Side-chain replacements in a minibinder against MraZ

Our target is the bacterial transcriptional regulator MraZ, modelled with this sequence: MFRGRFVHTLDSKGRVSVPTKFREILRAKYDDHLIVTNWDRCLLAYPSEEWKKIEKRLSMLPGFGSDERSCQRFFISGATECTIDPQGRILIPPSLREYAELDKEVVLVGMITGFEVWSKQRWDEEMKRLQANLEKIGNALNNALAKSGP

We start from this 92-residue minibinder: SDQDVDSMTPSEAKLFLAVKLMRRVIFGAPMTPEEAERELQILLRAFARIKGKDHPTYKADVEEIRRIAAENAGDPAAGIVQVLQAMLKKGR

The two are predicted to dock like this:
């Protein structure tokens, strides 16, 4: 569904264009409402319909200890509706921009049911870490492809 | 990194498990039995950091955690979720 990596520019007000390919998916299957939150050093963006599924799974977890509640609080309290404007852009709130350390260049990364928004710097660091573990990543990928087929 | 687990404080290990649980819930990726076994070994190392191997209930807790994993062998990803929940409850 959402696939690929796209480098876009964050403007001075915190707006970024959503890739045309992602907007096509949103128009065809969802709507122009995205929920964006902080997690794992980046931002996670989901169509509202997909976000509701995540919330349902979280609500079904039995008993929250203090650590689980803290993780849930962090994830849920960061969640903000970022509707796509007529120019195909979303406005990312200041607190989310600060968390992900977003600057001029951002990378939007397709993740099937949603996408991620990374600072270009953090994305490059993440790619370097993955390349440094190339043998492990390559072996895991080959095993997955051998089991699941083309 | 998962290899840093043996140097975690109890508080760091509790957070590590909570983050793992949240990731399973948010992303929901399937697991092979082999992947689940590797994950279980990492999680058991984190649980040892939380509970302490000298704790009176530690051995019984690990036995129950392994039983939960075995009971869910047909759905390894669901088994890992239940293991994480049990570890966080027992480590309180």
């Amino acid at each position: 569904m959402f696939r690929g990596r796209f480098v876009h520019t964050l403007d001075s007000k915190g707006r970024v264009s959503v890739p045309t390919k992602f907007r096509e998916i949103l128009r065809a299957k969802y709507d122009d409402h995205l929920i964006v939150t902080n997690w794992d050093r980046c931002l996670l963006a989901y169509p509202s319909e997909e976000w509701k599924k995540i919330e349902k799974r979280l609500s079904m977890l039995p008993g929250f200890g203090s650590d689980e509640r803290s993780c849930q609080r962090f994830f849920i309290s960061g969640a903000t509706e970022c509707t796509i404007d007529p120019q195909g852009r979303i406005l990312i709130p200041p607190s989310l921009r600060e968390y992900a350390e977003l600057d001029k260049e951002v990378v939007l990364v397709g993740m099937i049911t949603g996408f991620e928004v990374w600072s270009k710097q953090r994305w490059d660091e993440e790619m370097k870490r993955l390349q440094a573990n190339l043998e492990k990543i390559g072996n895991a990928l080959n095993n997955a492809l051998a089991k699941s087929g083309p | 990194s998962d290899q840093d687990v043996d140097s975690m404080t109890p508080s760091e290990a509790k957070l590590f498990l909570a983050v793992k649980l949240m990731r399973r819930v948010i992303f929901g990726a399937p697991m092979t039995p082999e992947e689940a076994e590797r994950e279980l070994q990492i999680l058991l190392r984190a649980f040892a950091r939380i509970k302490g191997k000298d704790h009176p209930t530690y051995k019984a807790d690990v036995e129950e955690i392994r039983r939960i994993a075995a009971e869910n062998a047909g759905d390894p990803a669901a088994g890992i979720v239940q293991v994480l929940q049990a570890m966080l409850k027992k480590g309180r």

Every structure and binding outcome here is computed rather than measured.

Given tyrosine in place of Ile26, in the binder's first helix, the variant is expected to fall short of the starting design in binding. Isoleucine rests against the target's Trp39 and Phe75, and its backbone hydrogen-bonds to Arg57. With tyrosine, no reliable bound arrangement emerges, so we can only infer that a large ring with a polar tip fits poorly here. The starting design remains our incumbent, the best so far.

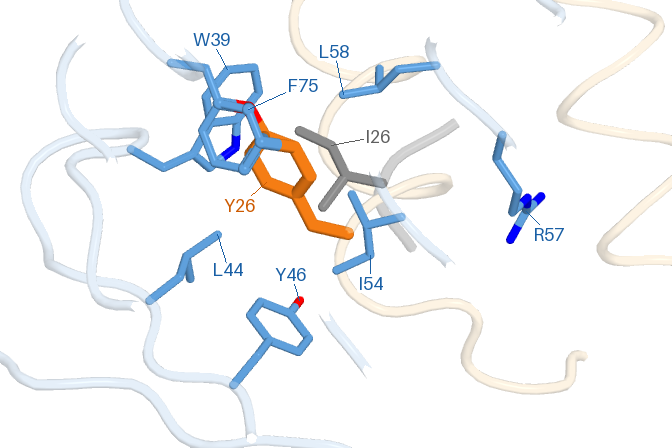
Tyrosine in place of Ile26 near target Trp39, Arg57 and Phe75, with the old side chain gray, the new one orange and target residues blue. The close-ups each come from a single predicted structure, whose polar contacts are dashed; only those that persist from model to model count as bonds in the text.

Next we look at arginine in place of Lys14 and phenylalanine in place of Met22, and the prediction is enhanced binding. Lysine only grazes the target's Asp67, whereas arginine forms a salt bridge with it. Further along the first helix, phenylalanine keeps methionine's contacts with target Trp39, Leu58, Cys71 and Gln72, and trades Phe75 for Glu68. The charge pair may help, as may a rigid ring on this partly hydrophobic surface. We cannot separate them, and both carry forward.

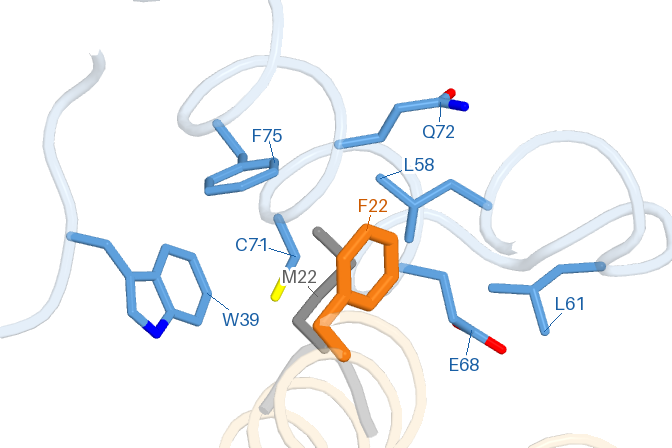
Phenylalanine in place of Met22, among target Trp39, Leu58, Glu68, Cys71 and Gln72.

Consider asparagine in place of Gly28, which is predicted to improve binding greatly. Glycine, in the loop after the first helix, has no lasting contact with the target, while asparagine lies against its Arg57. That arginine already hydrogen-bonds to the binder's backbone at Val25 and Ile26, so the new side chain plausibly reinforces an existing anchor. This variant becomes the incumbent.

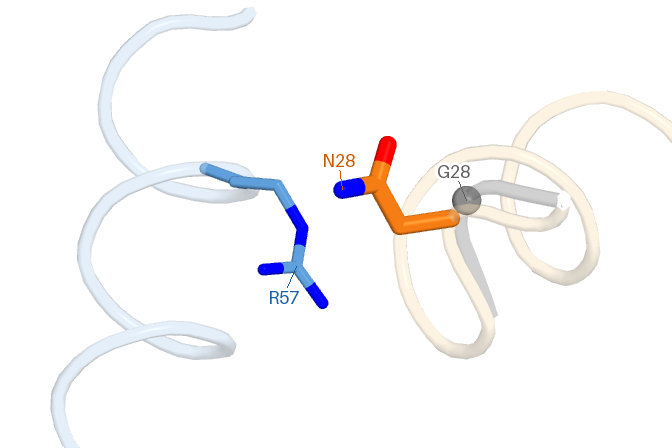
Asparagine in place of Gly28, beside target Arg57.

With glutamine in place of Glu12, the modelled grip on the target neither tightens nor loosens appreciably. Neither side chain engages MraZ consistently from this spot on the first helix, which probably explains why removing the charge matters so little. We keep Glu12.

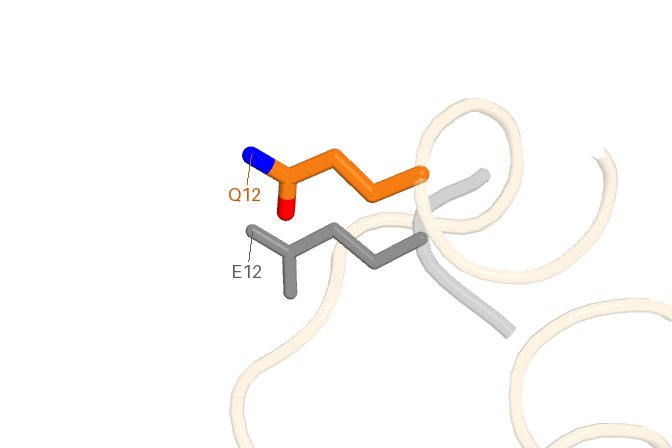
Glutamine in place of Glu12, with no target residue near enough to draw.

The next step puts aspartate in place of Arg14, valine in place of Ala18, glutamine in place of Leu21 and lysine in place of Gln85, and it weakens predicted binding severely. In the incumbent, Arg14 pairs with target Asp67, Ala18 sits against Asp67 and Glu68, Leu21 meets Leu61, and Gln85 meets Pro62. The variant cannot be placed on the target with confidence. Aspartate might repel Asp67, valine might crowd its neighbours, and glutamine might spoil a hydrophobic contact, but no single culprit is established. We keep none of the four.

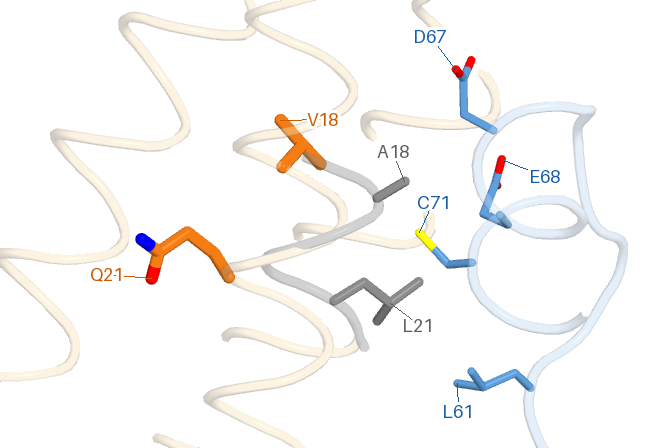
Valine in place of Ala18 and glutamine in place of Leu21, laid onto the incumbent's pose near target Leu61, Asp67 and Glu68.

Swapped into the incumbent, lysine in place of Arg14, methionine in place of Phe22, glycine in place of Asn28 and valine in place of Gln85 sharply impair computed binding. The salt bridge to target Asp67 and the loop's contact with Arg57 disappear. Methionine regains target Phe75 but misses Phe64 and Glu68, both of which the incumbent's ring touches. Valine meets target Phe64 instead of Pro62, and the binder's Leu88 and Arg92 lose their hold on Glu68. Three of these replacements undo the earlier favourable steps, so valine need not be at fault. The incumbent stays.

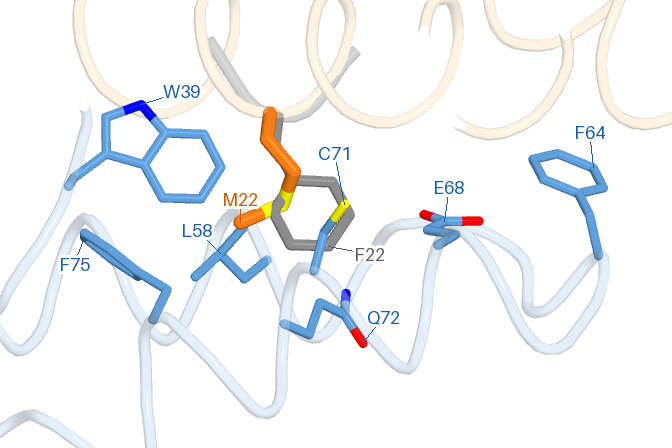
Methionine in place of Phe22, among target Trp39, Leu58, Phe64, Glu68 and Phe75.

Given serine in place of Arg23, the variant is expected to surpass the incumbent in binding. Arginine leans on the target's Trp39 and forms a salt bridge with Asp40. Serine gives up that bridge and hydrogen-bonds to Trp39, while the binder's neighbouring Phe22 gains contact with target Leu61. A small polar residue may let the first helix settle more snugly, and an exposed salt bridge often contributes little because water competes for both charges. Ser23 carries forward.

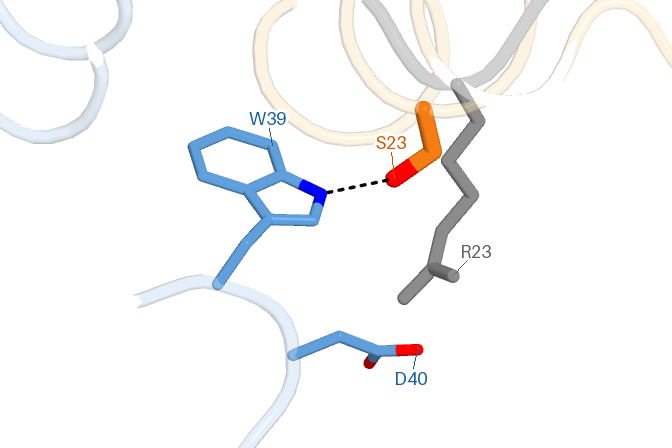
Serine in place of Arg23, beside target Trp39 and Asp40.

Now we look at valine in place of Leu15, threonine in place of Val19, isoleucine in place of Val25 and methionine in place of Arg92, and the prediction is reduced binding. Position 15 stays marginal, threonine rests on target Trp39, and isoleucine keeps valine's contacts with Arg57, Leu58 and Leu61. The clearest loss is at the binder's tail, where arginine touches target Gly65 and pairs with Glu68, but methionine finds no stable partner. That loss may contribute, though it is not tested alone. We retain the incumbent.

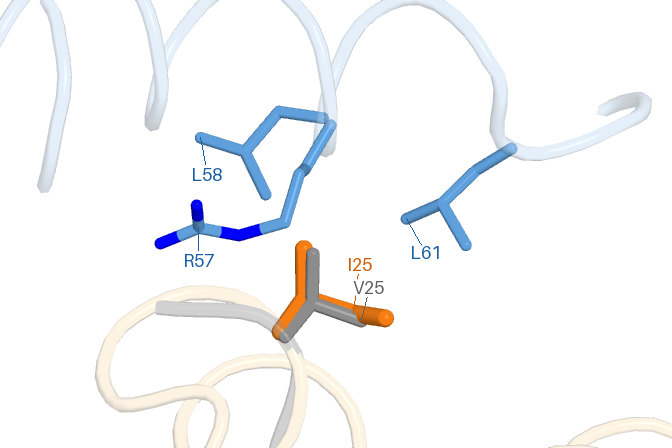
Isoleucine in place of Val25, against target Arg57, Leu58 and Leu61.

Consider tyrosine in place of Ala18, which is predicted to worsen binding greatly. Alanine tucks against the target's Asp67 and Glu68. Tyrosine reaches Glu68 and Cys71, but the binder shifts: Arg14 loses its salt bridge, Ser23 loses its hydrogen bond, and Phe22 exchanges target Glu68 for Phe75. The first helix apparently lies too close to the target here to accommodate a ring. Alanine stays.

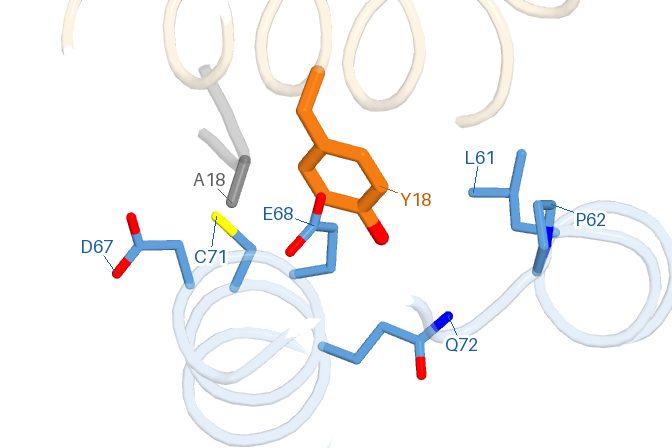
Tyrosine in place of Ala18, near target Asp67, Glu68 and Cys71.

With tyrosine in place of Leu88, in the fourth helix, the modelled grip loosens considerably. Leucine lies against target Glu68. Tyrosine keeps that contact, adds a hydrogen bond to it and touches Gly65, yet the binder's Arg14 loses its bridge to Asp67. The bulkier residue may disturb the fit around these two acids, so a new hydrogen bond can come at a net cost. We keep leucine.

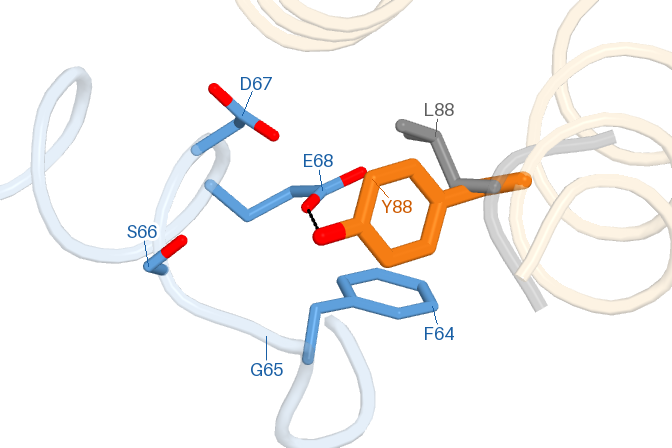
Tyrosine in place of Leu88, near target Gly65, Asp67 and Glu68.

Histidine in place of Phe27 in the binder leaves predicted binding about as it is. Phenylalanine, at the end of the first helix, rests on Trp39 and Leu44 in the target's strands, while histidine only brushes those two and Tyr46. That packing therefore seems to contribute little. The incumbent is unchanged.

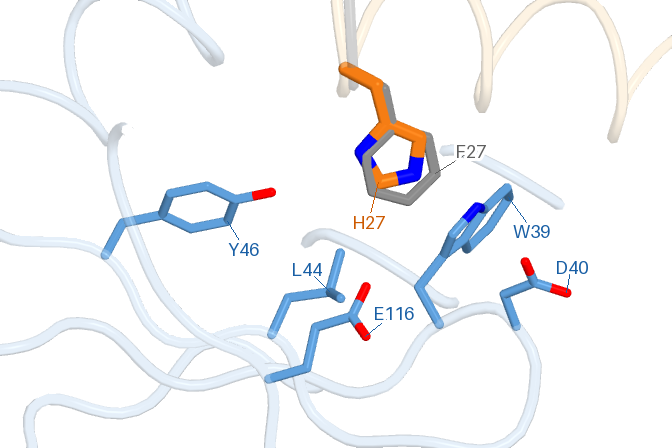
Histidine in place of Phe27, near target Trp39, Leu44 and Tyr46.

Swapped in together, asparagine in place of Arg14, histidine in place of Phe27, valine in place of Ile50 and isoleucine in place of Gln85 boost computed binding. Asparagine exchanges the salt bridge with target Asp67 for a hydrogen bond, and the binder's Leu15 now lies against Asp67 and makes a backbone hydrogen bond to it. Isoleucine, in the fourth helix, adds target Leu61 to the existing Pro62 contact, a reasonable match of nonpolar surfaces. Histidine again makes only glancing contact, and position 50, in the second helix, stays off the interface. The gain may arise around Asp67 or Leu61, but we cannot apportion it. All four carry forward.

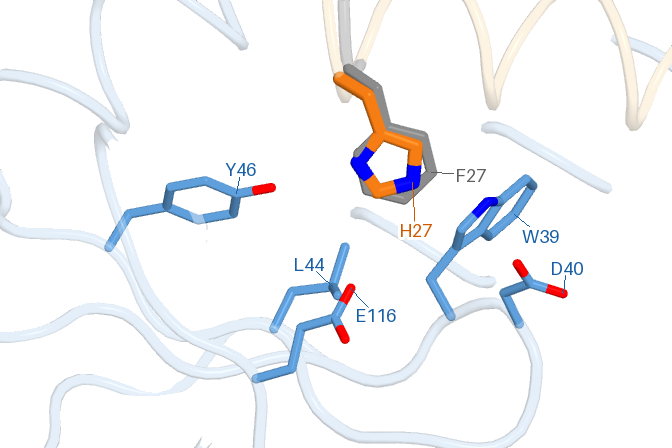
Histidine in place of Phe27, with target Trp39, Asp40, Leu44 and Tyr46.

Given methionine in place of Phe22 and lysine in place of Gln82, the variant is expected to bind less well than the incumbent. Methionine picks up target Phe75 but gives up Leu61, Phe64 and Glu68. Position 82 has no persistent contact either way, so losing the broad aromatic face is the likelier cause, although the added charge could matter too. Neither replacement is kept.

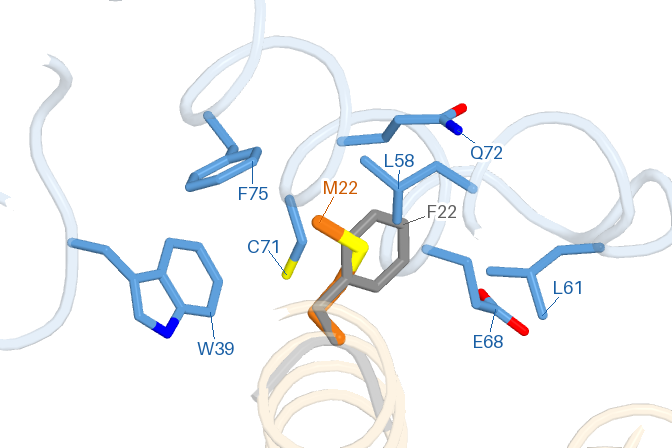
Methionine in place of Phe22, among target Trp39, Leu61, Glu68 and Phe75.

We turn to leucine in place of Ile26, and the prediction is much weaker binding. Leucine preserves the contacts with target Trp39 and Phe75 and the backbone bond to Arg57, and even adds Ile54. Meanwhile, the binder's Phe22 loses target Leu61 and Glu68 and gains Phe75. Moving a side chain's branch point by one carbon may thus be enough to unsettle the packing a helical turn away. Isoleucine stays.

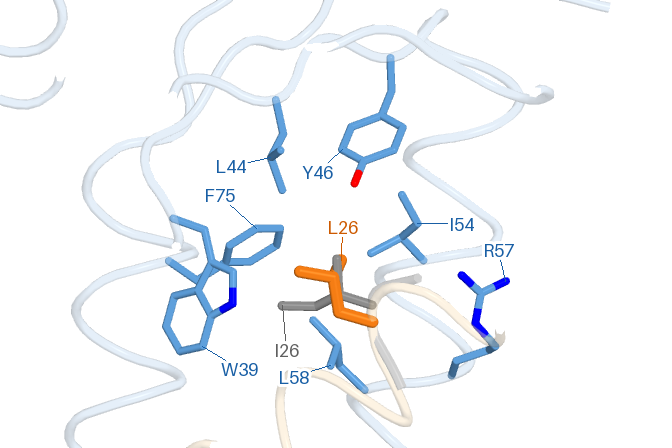
Leucine in place of Ile26, among target Trp39, Ile54, Arg57 and Phe75.

Consider valine in place of Ile85, which leaves predicted binding essentially alone. The shorter side chain keeps target Pro62 but no longer reaches Leu61. The binder's Phe22 also loses Leu61, while its Arg92 gains target Gly65. These Leu61 contacts appear either dispensable or compensated, and the incumbent stands.

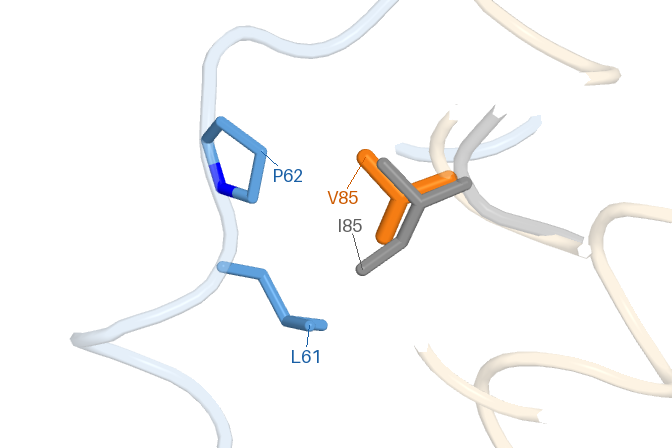
Valine in place of Ile85, beside target Leu61 and Pro62.

The best design overall comes from the twelfth step and is predicted to bind far better than the start, with a confidently modelled interface. It carries Asn14, Phe22, Ser23, His27, Asn28, Val50 and Ile85.

Here is its sequence: SDQDVDSMTPSEANLFLAVKLFSRVIHNAPMTPEEAERELQILLRAFARVKGKDHPTYKADVEEIRRIAAENAGDPAAGIVQVLIAMLKKGR

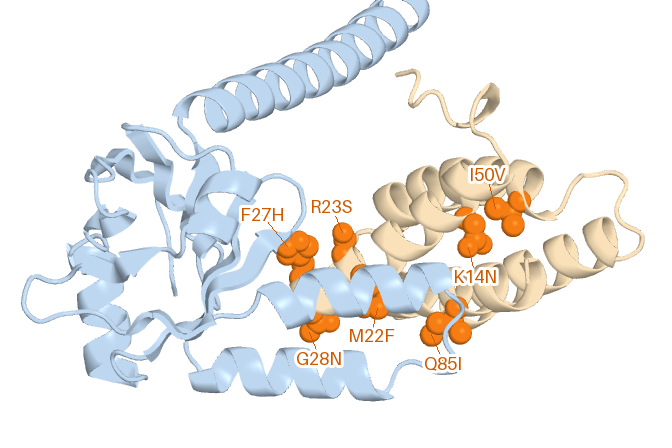
The whole final complex, with the target pale blue, the binder pale orange and side chains that differ from the start as orange spheres.

So what does MraZ want from a binder? The predictions favour a hydrophobic face on the first helix, with Leu21, Phe22, Val25 and Ile26 covering the target's Trp39, Leu58, Leu61 and Phe75. Around it they favour compact polar residues: asparagine at 28 against target Arg57 and serine at 23 bonded to Trp39, each supported by a single replacement. Target Asp67 can be met by arginine or asparagine at 14, while the binder's Leu88 and Arg92 attend to Glu68. Either isoleucine or valine at 85 suits target Pro62, and positions 12 and 27 tolerate the replacements tried.

The predictions argue against tyrosine at 18, 26 or 88, and even against leucine at 26. Less directly, they discourage giving up the ring at 22 or the positive charge at 92. Above all, they favour side chains that add a contact without costing their neighbours theirs.